Interviewer: The target is a TusA-family sulfurtransferase from a Deltaproteobacteria bacterium, and the binder is a nanobody. Both chains are numbered sequentially, so the nanobody numbers follow no antibody scheme.

Target sequence: MSNSSPSSLPPTSWSPGDESLDLTGETCPFTFVRTRIALEALPIGGVLRVIVDHEPAVRNIPRSAREWGQEVLAVTVLAEQRWAIDLVRLVR

Starting nanobody: QVQLVESGGGLVQPGGSLRLSCAASGSIFGIHIQGWYRQAPGEQRESVASMQRDGDTYYADSVKGRFTISRDNAKNTVALQMNSLKPEDTAVYYCHAILRTRGGAEIYWGQGTQVTVSS

The two are predicted to dock like this:
Amino acid sequence: MSNSSPSSLPPTSWSPGDESLDLTGETCPFTFVRTRIALEALPIGGVLRVIVDHEPAVRNIPRSAREWGQEVLAVTVLAEQRWAIDLVRLVR
Amino acid sequence: QVQLVESGGGLVQPGGSLRLSCAASGSIFGIHIQGWYRQAPGEQRESVASMQRDGDTYYADSVKGRFTISRDNAKNTVALQMNSLKPEDTAVYYCHAILRTRGGAEIYWGQGTQVTVSS
Repeated sequence: MSNSSPSSLPPTSWSPGDESLDLTGETCPFTFVRTRIALEALPIGGVLRVIVDHEPAVRNIPRSAREWGQEVLAVTVLAEQRWAIDLVRLVR
Repeated sequence: QVQLVESGGGLVQPGGSLRLSCAASGSIFGIHIQGWYRQAPGEQRESVASMQRDGDTYYADSVKGRFTISRDNAKNTVALQMNSLKPEDTAVYYCHAILRTRGGAEIYWGQGTQVTVSS
């Protein structure tokens, strides 16, 4: 293991060591249902990247996650009609 | 590692204003998000506003247009300006910070400051 690689201390919202969940092809409300299940499986401080291609989910997942008490680290456009939503578990 | 100290709470009449402040100290590099949650008696903690390192902000629908989050980098403080306060804004307000780590995030909370809006 090399210590010469810089740890990513800059504000990246997600890294390869974090969990991801591919929800391409899913629609609301199943996008949030699956997101909640995945995030609940993580400890407090766990980070989850959710990949969606359903545009309403880009607003609905962040809104619902925050109403639930969790936090959104970023929403990133990956490609046309493809987004990453990075979430962190703050509360049980 | 990180200590958060809130101040600025108090009693205010409806329509009034308060400014909350949160000073962060310690190992503050790596803070990704700072923000404010609130909790009324018998309720779950709810997000109020947050600010990412790059300056992007979020506001709950219930406070949009009335509350403003800001940061003073020289003092390592984050403030919440609360205008047009309503009785339903009554709660304990908690500052929080999220630090990114290699395997997740570290979550820090302040002790809370009481805001009471009553006529």

Where on the target does the nanobody sit?

Designer: On a patch built from several segments. There is a loop from Pro11 to Asp18, strand residues Gly45, Val47, Glu71 to Leu73 and Val88, a helix carrying Arg66 and Glu67, and loop residues such as Gly69 and Leu90. In the starting model, the binder's Ile33, Ile98 and Ile107 cover greasy parts of the patch, while its Arg100 reaches target Asp18. Every effect discussed here comes from a structure prediction model's scoring of the interface, not from an experiment, and real binding is unknown.

Interviewer: The first mutant is I98L/A105M, both mutations in CDR3. What happens?

Designer: It is a poorer predicted binder, so the starting design stays the baseline. Leu98 keeps Ile98's contacts with target Glu71 and Leu90. Met105 keeps the backbone pairing with target Gly45, but its side chain now lies against Leu73 and Val88 instead of Gly45. The longer side chain may fit less well there, though the two mutations are not separated.

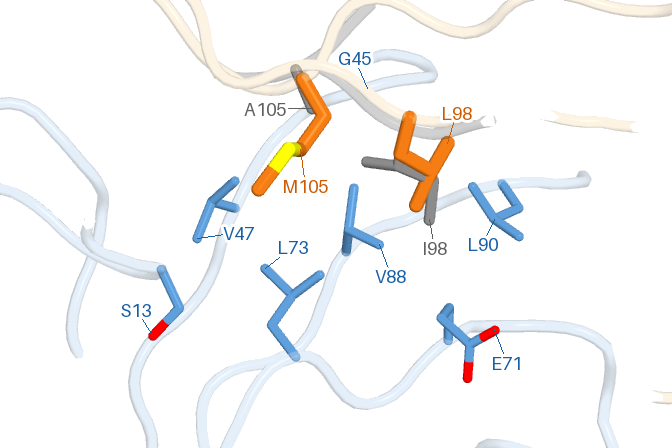
I98L and A105M in close-up, with the old side chains gray, the new ones orange and target residues including Glu71, Leu73, Val88 and Leu90 blue. Dashes in these pictures mark polar contacts in a single prediction; the text goes by what most predictions agree on, which may be fewer bonds.

Interviewer: Next is Y58W in CDR2 with R100Q in CDR3.

Designer: The modelled interface deteriorates badly, and the model settles on no reliable pose. In the baseline, Tyr58 lies against target Arg66, and Arg100 forms a salt bridge with target Asp18, hydrogen-bonds to the backbone of Ser13 and contacts Leu73. Glutamine has no charge to offer Asp18, which probably hurts, but Y58W could contribute too. The baseline is unchanged.

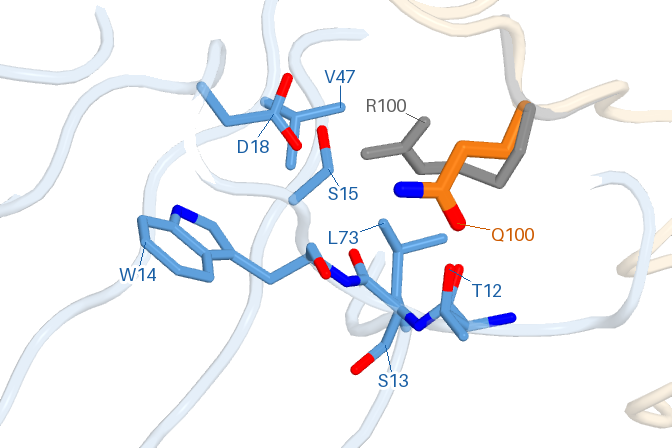
R100Q laid onto the earlier design's pose, near target Ser13, Asp18 and Leu73.

Interviewer: And G104Y/I107F, again in CDR3?

Designer: This is computed to be strongly unfavorable, again without a trustworthy pose. Gly104 only grazes target Asp18, Gly45 and Val47 in the baseline, whereas Ile107 is buried against Ile44, Gly45 and Leu90. Both mutations add an aromatic ring, and the likely problem is bulk, at one position or both. The baseline holds.

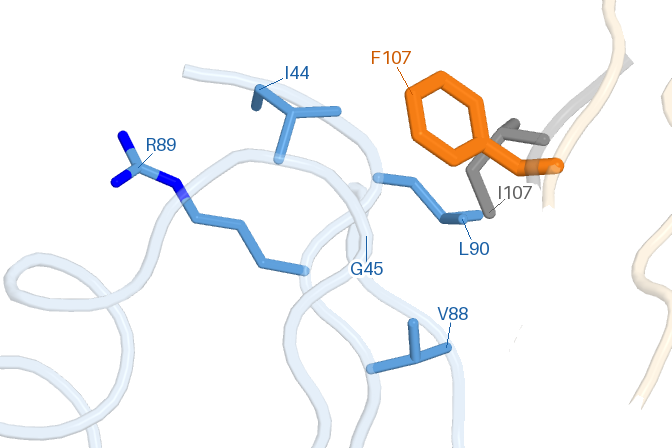
I107F beside target Ile44, Gly45 and Leu90.

Interviewer: G30F in CDR1 with R53M in CDR2?

Designer: Predicted binding stays about the same, so the baseline is kept. Gly30 has no steady partner, and Phe30 merely brushes target Leu9. Arg53 touches Pro11 lightly, and Met53 loses even that. Elsewhere, the binder's His32 gains a hydrogen bond to the backbone of target Leu73, and Trp109 gains contact with Leu90. With so little contact at either mutated position, a small effect is unsurprising.

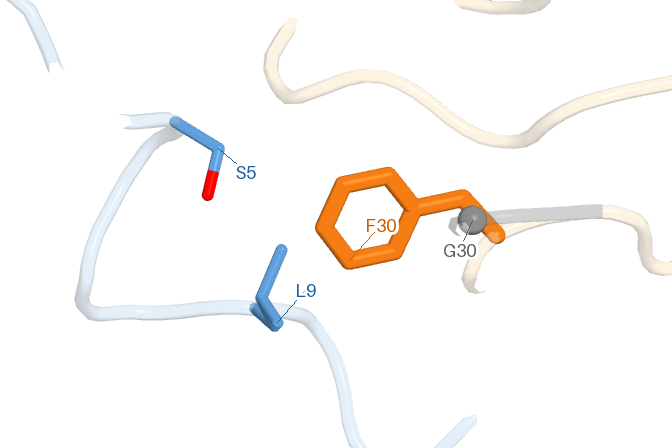
G30F near target Ser5 and Leu9.

Interviewer: G30V/Q52I puts a different residue at 30 and changes CDR2 at 52.

Designer: It is a far poorer predicted binder, with no dependable pose, and is not carried forward. Gln52 hydrogen-bonds to the backbone of target Leu73 in the baseline. Isoleucine's side chain cannot form hydrogen bonds, so losing that link is a plausible cause. Position 30 has no steady contact to lose, but the pairing leaves the blame unproven.

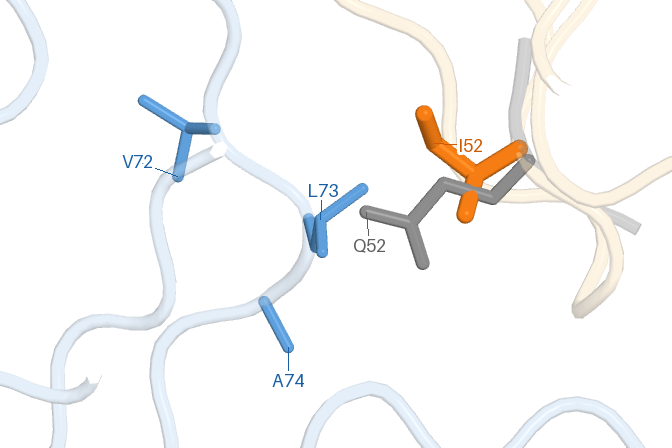
Q52I laid onto the earlier design's pose, near target Val72, Leu73 and Ala74.

Interviewer: What about I33L in CDR1 with G104I in CDR3?

Designer: The modelled interface neither improves nor deteriorates noticeably, and the baseline remains. Leu33 keeps contact with target Glu71 but loses Leu73, which the binder's Ile98 now touches. Ile104 finds new contacts with Pro43 and Gly45. One greasy contact seems to replace another, which would fit a level result.

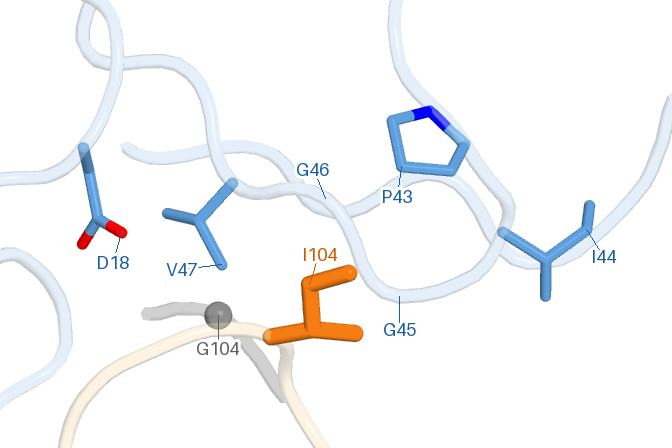
G104I near target Pro43, Gly45 and Val47.

Interviewer: G30S/I98T returns to two positions already visited.

Designer: Binding is predicted to hold about level, and the baseline stays. Ser30 still has no steady contact. Thr98 gives up Ile98's firm contacts with target Glu71 and Leu90 for light touches on Leu73, Val88 and Leu90. His32 again gains its bond to the backbone of Leu73, which may compensate for the smaller side chain at 98.

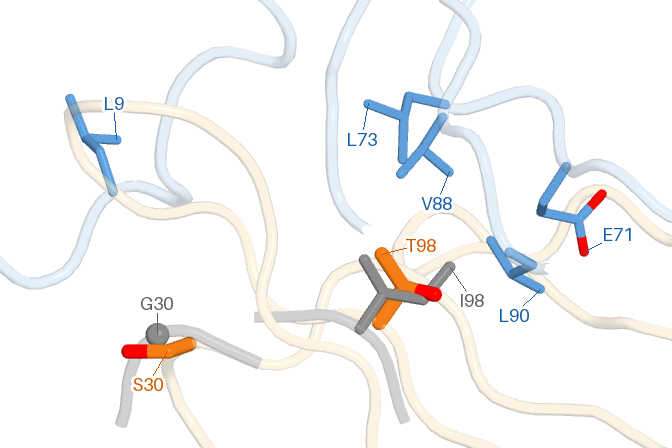
G30S and I98T near target Leu9, Glu71, Leu73 and Leu90.

Interviewer: H32Q in CDR1 and R100K in CDR3?

Designer: This mutant is predicted to boost binding and becomes the new baseline. Gln32 does little, touching only target Thr12 where His32 also brushed Leu73. Lys100 keeps the salt bridge with Asp18, swaps the bond to Ser13's backbone for one to Ser15, and packs against Ser13, Trp14 and Val47. Lysine retains the positive charge that suits Asp18, and the new loop contacts may help, although the mutations are not tested apart.

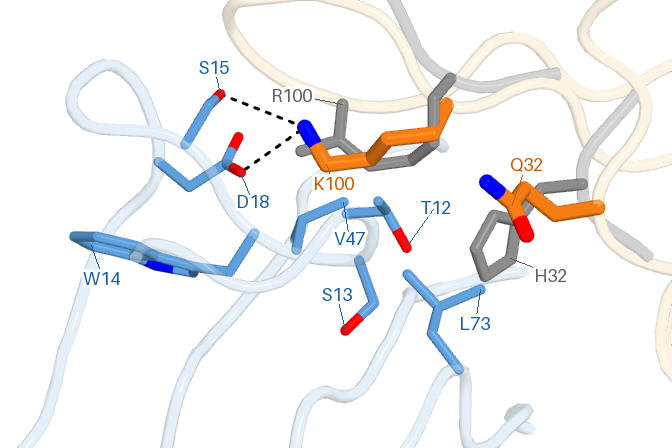
H32Q and R100K near target Thr12, Ser13, Trp14, Ser15 and Asp18.

Interviewer: On that baseline, K100R/G104L.

Designer: The two designs are predicted to bind about equally well, so the baseline stays. Arg100 preserves the salt bridge with target Asp18 but trades the Ser15 bond for one to Ser13's backbone. Gly104's own backbone bonds to Asp18 in this baseline. Leu104 loses that bond and packs on Pro43 and Gly45 instead. Gains and losses appear to balance, without showing what either mutation does alone.

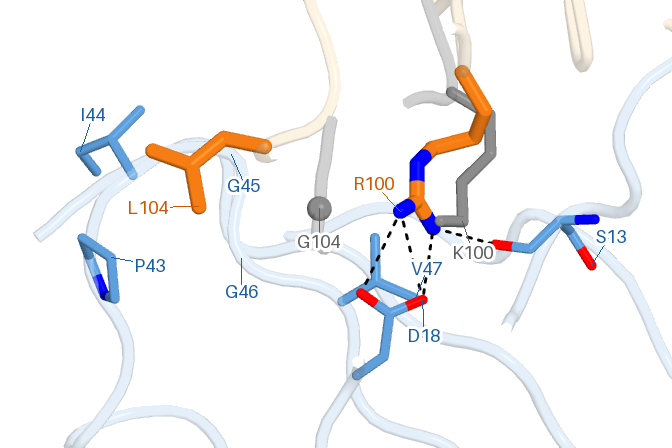
K100R and G104L near target Ser13, Asp18, Pro43 and Gly45.

Interviewer: Y58V in CDR2 with R102W in CDR3?

Designer: There is no clear change in predicted binding, and the baseline is retained. Val58 still contacts target Arg66, as Tyr58 does. At 102, arginine's backbone bonds to Ser15. Trp102 loses that bond but lies against Pro10, Pro11 and Ser15. A large aromatic ring can pack well on prolines, which perhaps offsets the lost bond.

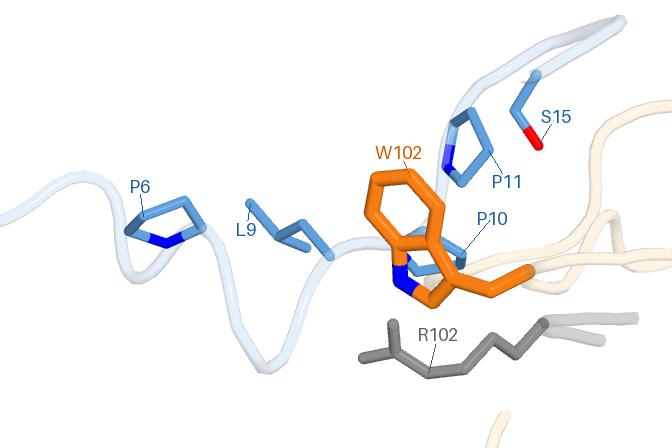
R102W near target Pro10, Pro11 and Ser15.

Interviewer: G104Y/A105L changes two neighbors in CDR3.

Designer: It is computed to be unfavorable, and the baseline is kept. Tyr104 has no steady contact, so the backbone bond from Gly104 to target Asp18 is gone. Leu105 touches Val47, Leu73 and Val88 but loses the backbone pairing with Gly45. The binder's pose shifts, and Lys100 loses its bond to Ser15. The added bulk probably disturbs this stretch, though either mutation could be responsible.

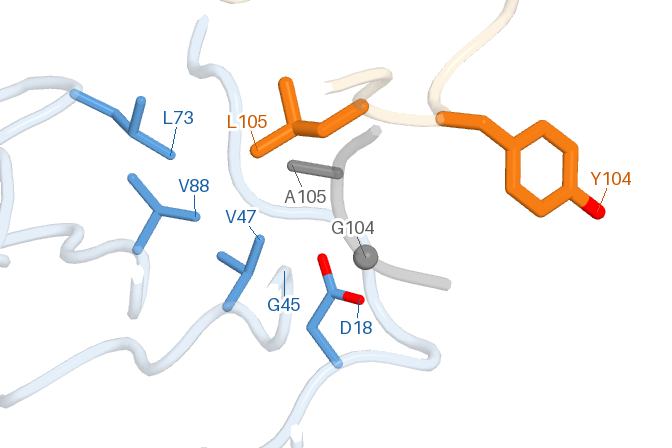
G104Y and A105L near target Asp18, Gly45, Val47 and Leu73.

Interviewer: K100Y/G103T, also in CDR3?

Designer: Predicted binding falls sharply, with no convincing pose, so the baseline stands. Lys100 holds target Asp18 by a salt bridge and Ser15 by a hydrogen bond, while Gly103 only skims Ser15, Gly17 and Asp18. Tyrosine lacks lysine's positive charge, and that loss is the likeliest reason. G103T may add to the damage.

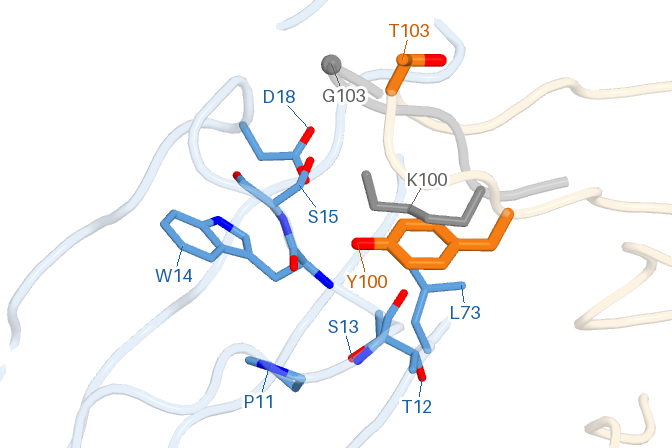
K100Y and G103T laid onto the earlier design's pose, near target Trp14, Ser15 and Asp18.

Interviewer: Q52Y in CDR2 with T101V in CDR3?

Designer: The modelled interface improves, and this mutant is the new baseline. Gln52 bonds to the backbone of target Val72 and Leu73. Tyr52 keeps the link to Val72's backbone, adds a hydrogen bond to Arg66 and packs on Val72 and Leu73. Val101 merely grazes Pro11, where Thr101 grazed Ser15. Tyrosine offers both a polar group and a broad ring, a likely advantage here, but T101V comes along untested.

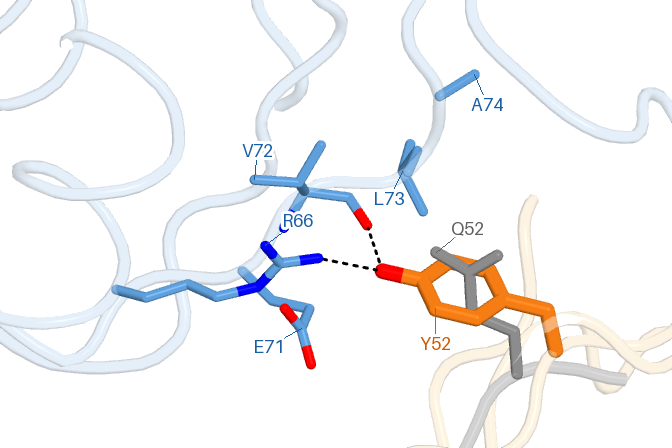
Q52Y near target Arg66, Val72 and Leu73.

Interviewer: Y52Q/K100R puts glutamine back at 52 and arginine back at 100, with Val101 in place.

Designer: It is a poorer predicted binder, and the baseline stays. Gln52 keeps only the bond to target Val72's backbone, losing Arg66 and the packing. Arg100 retains the salt bridge with Asp18 but loses the Ser15 bond and contacts with Thr12, Ser13 and Trp14. Fewer contacts at both positions fit the decline, without dividing it between them.

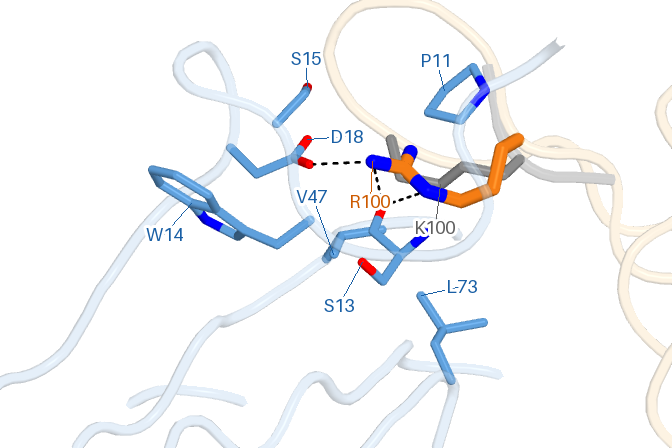
K100R near target Pro11, Ser13, Trp14, Ser15 and Asp18.

Interviewer: Y52H in CDR2 with R102Q in CDR3?

Designer: It is a better predicted binder and becomes the baseline. His52 gives up tyrosine's bond to target Arg66 and its packing, keeping one hydrogen bond, now to Leu73's backbone. Gln102 replaces arginine's contact with Pro11 by a hydrogen bond to Pro16's backbone. That new polar link may help, but the contacts do not fully explain why losing so much at 52 costs nothing.

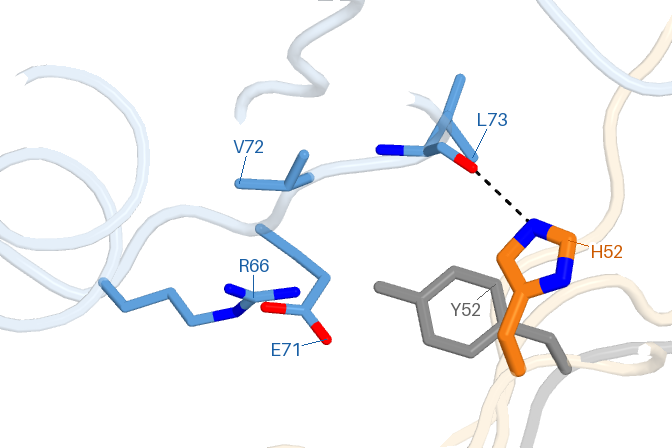
Y52H near target Arg66, Glu71, Val72 and Leu73.

Interviewer: K100R/G103Q, on that baseline?

Designer: This one is predicted to diminish binding, so it is dropped. Gln103 gains packing on target Gly17 and a bond to its backbone. Arg100 keeps the salt bridge with Asp18 but exchanges the Ser15 bond for one to Ser13's backbone. Gln102 loses its side-chain bond to Pro16's backbone. The gains at 103 apparently do not repay the losses nearby.

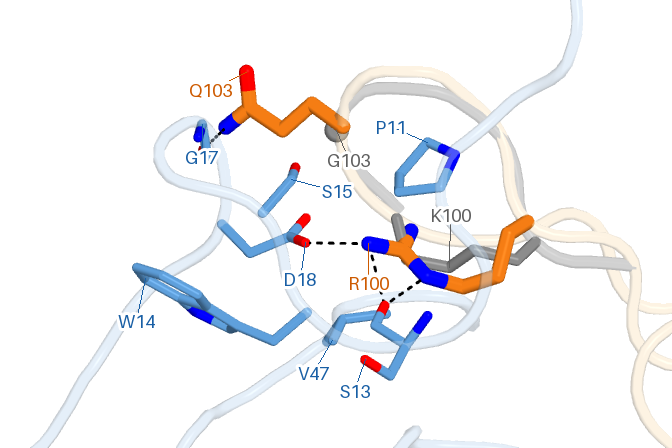
K100R and G103Q near target Ser13, Ser15, Gly17 and Asp18.

Interviewer: And Q32Y in CDR1, again with K100R?

Designer: The modelled interface deteriorates, and the baseline is unchanged. Tyr32 gains contacts with target Pro11, Ser13 and Leu73, while Gln32 packs only on Thr12. Arg100 keeps Asp18 but loses the Ser15 bond, Gln102 loses Pro16, and Trp109 loses Leu90. More contact at position 32 evidently does not make up for what slips elsewhere.

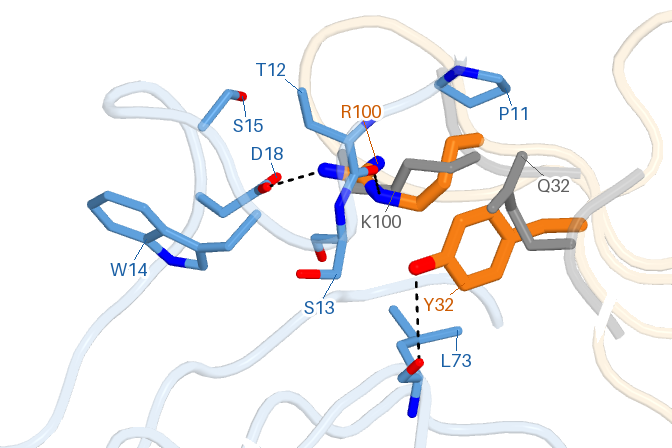
Q32Y and K100R near target Pro11, Thr12, Ser13, Ser15 and Asp18.

Interviewer: Which design stands at the end?

Designer: The Y52H/R102Q mutant. Relative to the start it carries H32Q, Q52H, R100K, T101V and R102Q, and it is a far better predicted binder.

Final nanobody: QVQLVESGGGLVQPGGSLRLSCAASGSIFGIQIQGWYRQAPGEQRESVASMHRDGDTYYADSVKGRFTISRDNAKNTVALQMNSLKPEDTAVYYCHAILKVQGGAEIYWGQGTQVTVSS

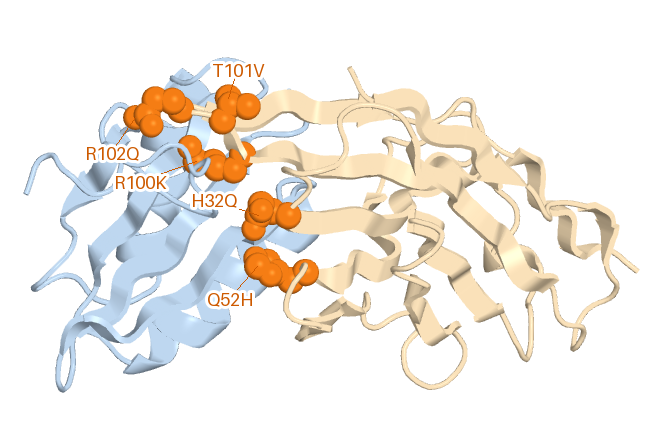
The whole final complex, with the target pale blue, the nanobody pale orange and the side chains that differ from the start shown as orange spheres.

Interviewer: What, then, does this target want from a binder?

Designer: The predictions favor a positive charge at 100, facing target Asp18. Both uncharged replacements, glutamine and tyrosine, come with a collapse. Lysine looks preferable to arginine, since it also reaches Ser15, but every comparison includes a second mutation.

At 52, they favor a polar side chain that can bond to the strand backbone at Val72 or Leu73. Histidine, tyrosine and glutamine all manage this, and the mutant with isoleucine fails badly. At 102, glutamine's bond to Pro16's backbone accompanies an improvement.

The greasy core wants moderate aliphatic side chains. Ile33, Ile98 and Ile107 serve it in the final model. Leucine at 33 and threonine at 98 appear in mutants that hold level, while phenylalanine at 107 appears in one that collapses. Position 105 favors small alanine, paired with Gly45, as both larger replacements come with losses. Glycine suits 104, where isoleucine and leucine seem tolerated but tyrosine appears only in poorer mutants.

Position 30 offers little to work with. One weakness remains: the binder's Asp61 sits near target Glu67, and two negative charges should repel. No mutant tests a change there. The broader caution is to avoid removing the charge at 100, crowding 104 and 105, or counting new contacts as gains when they disturb established ones.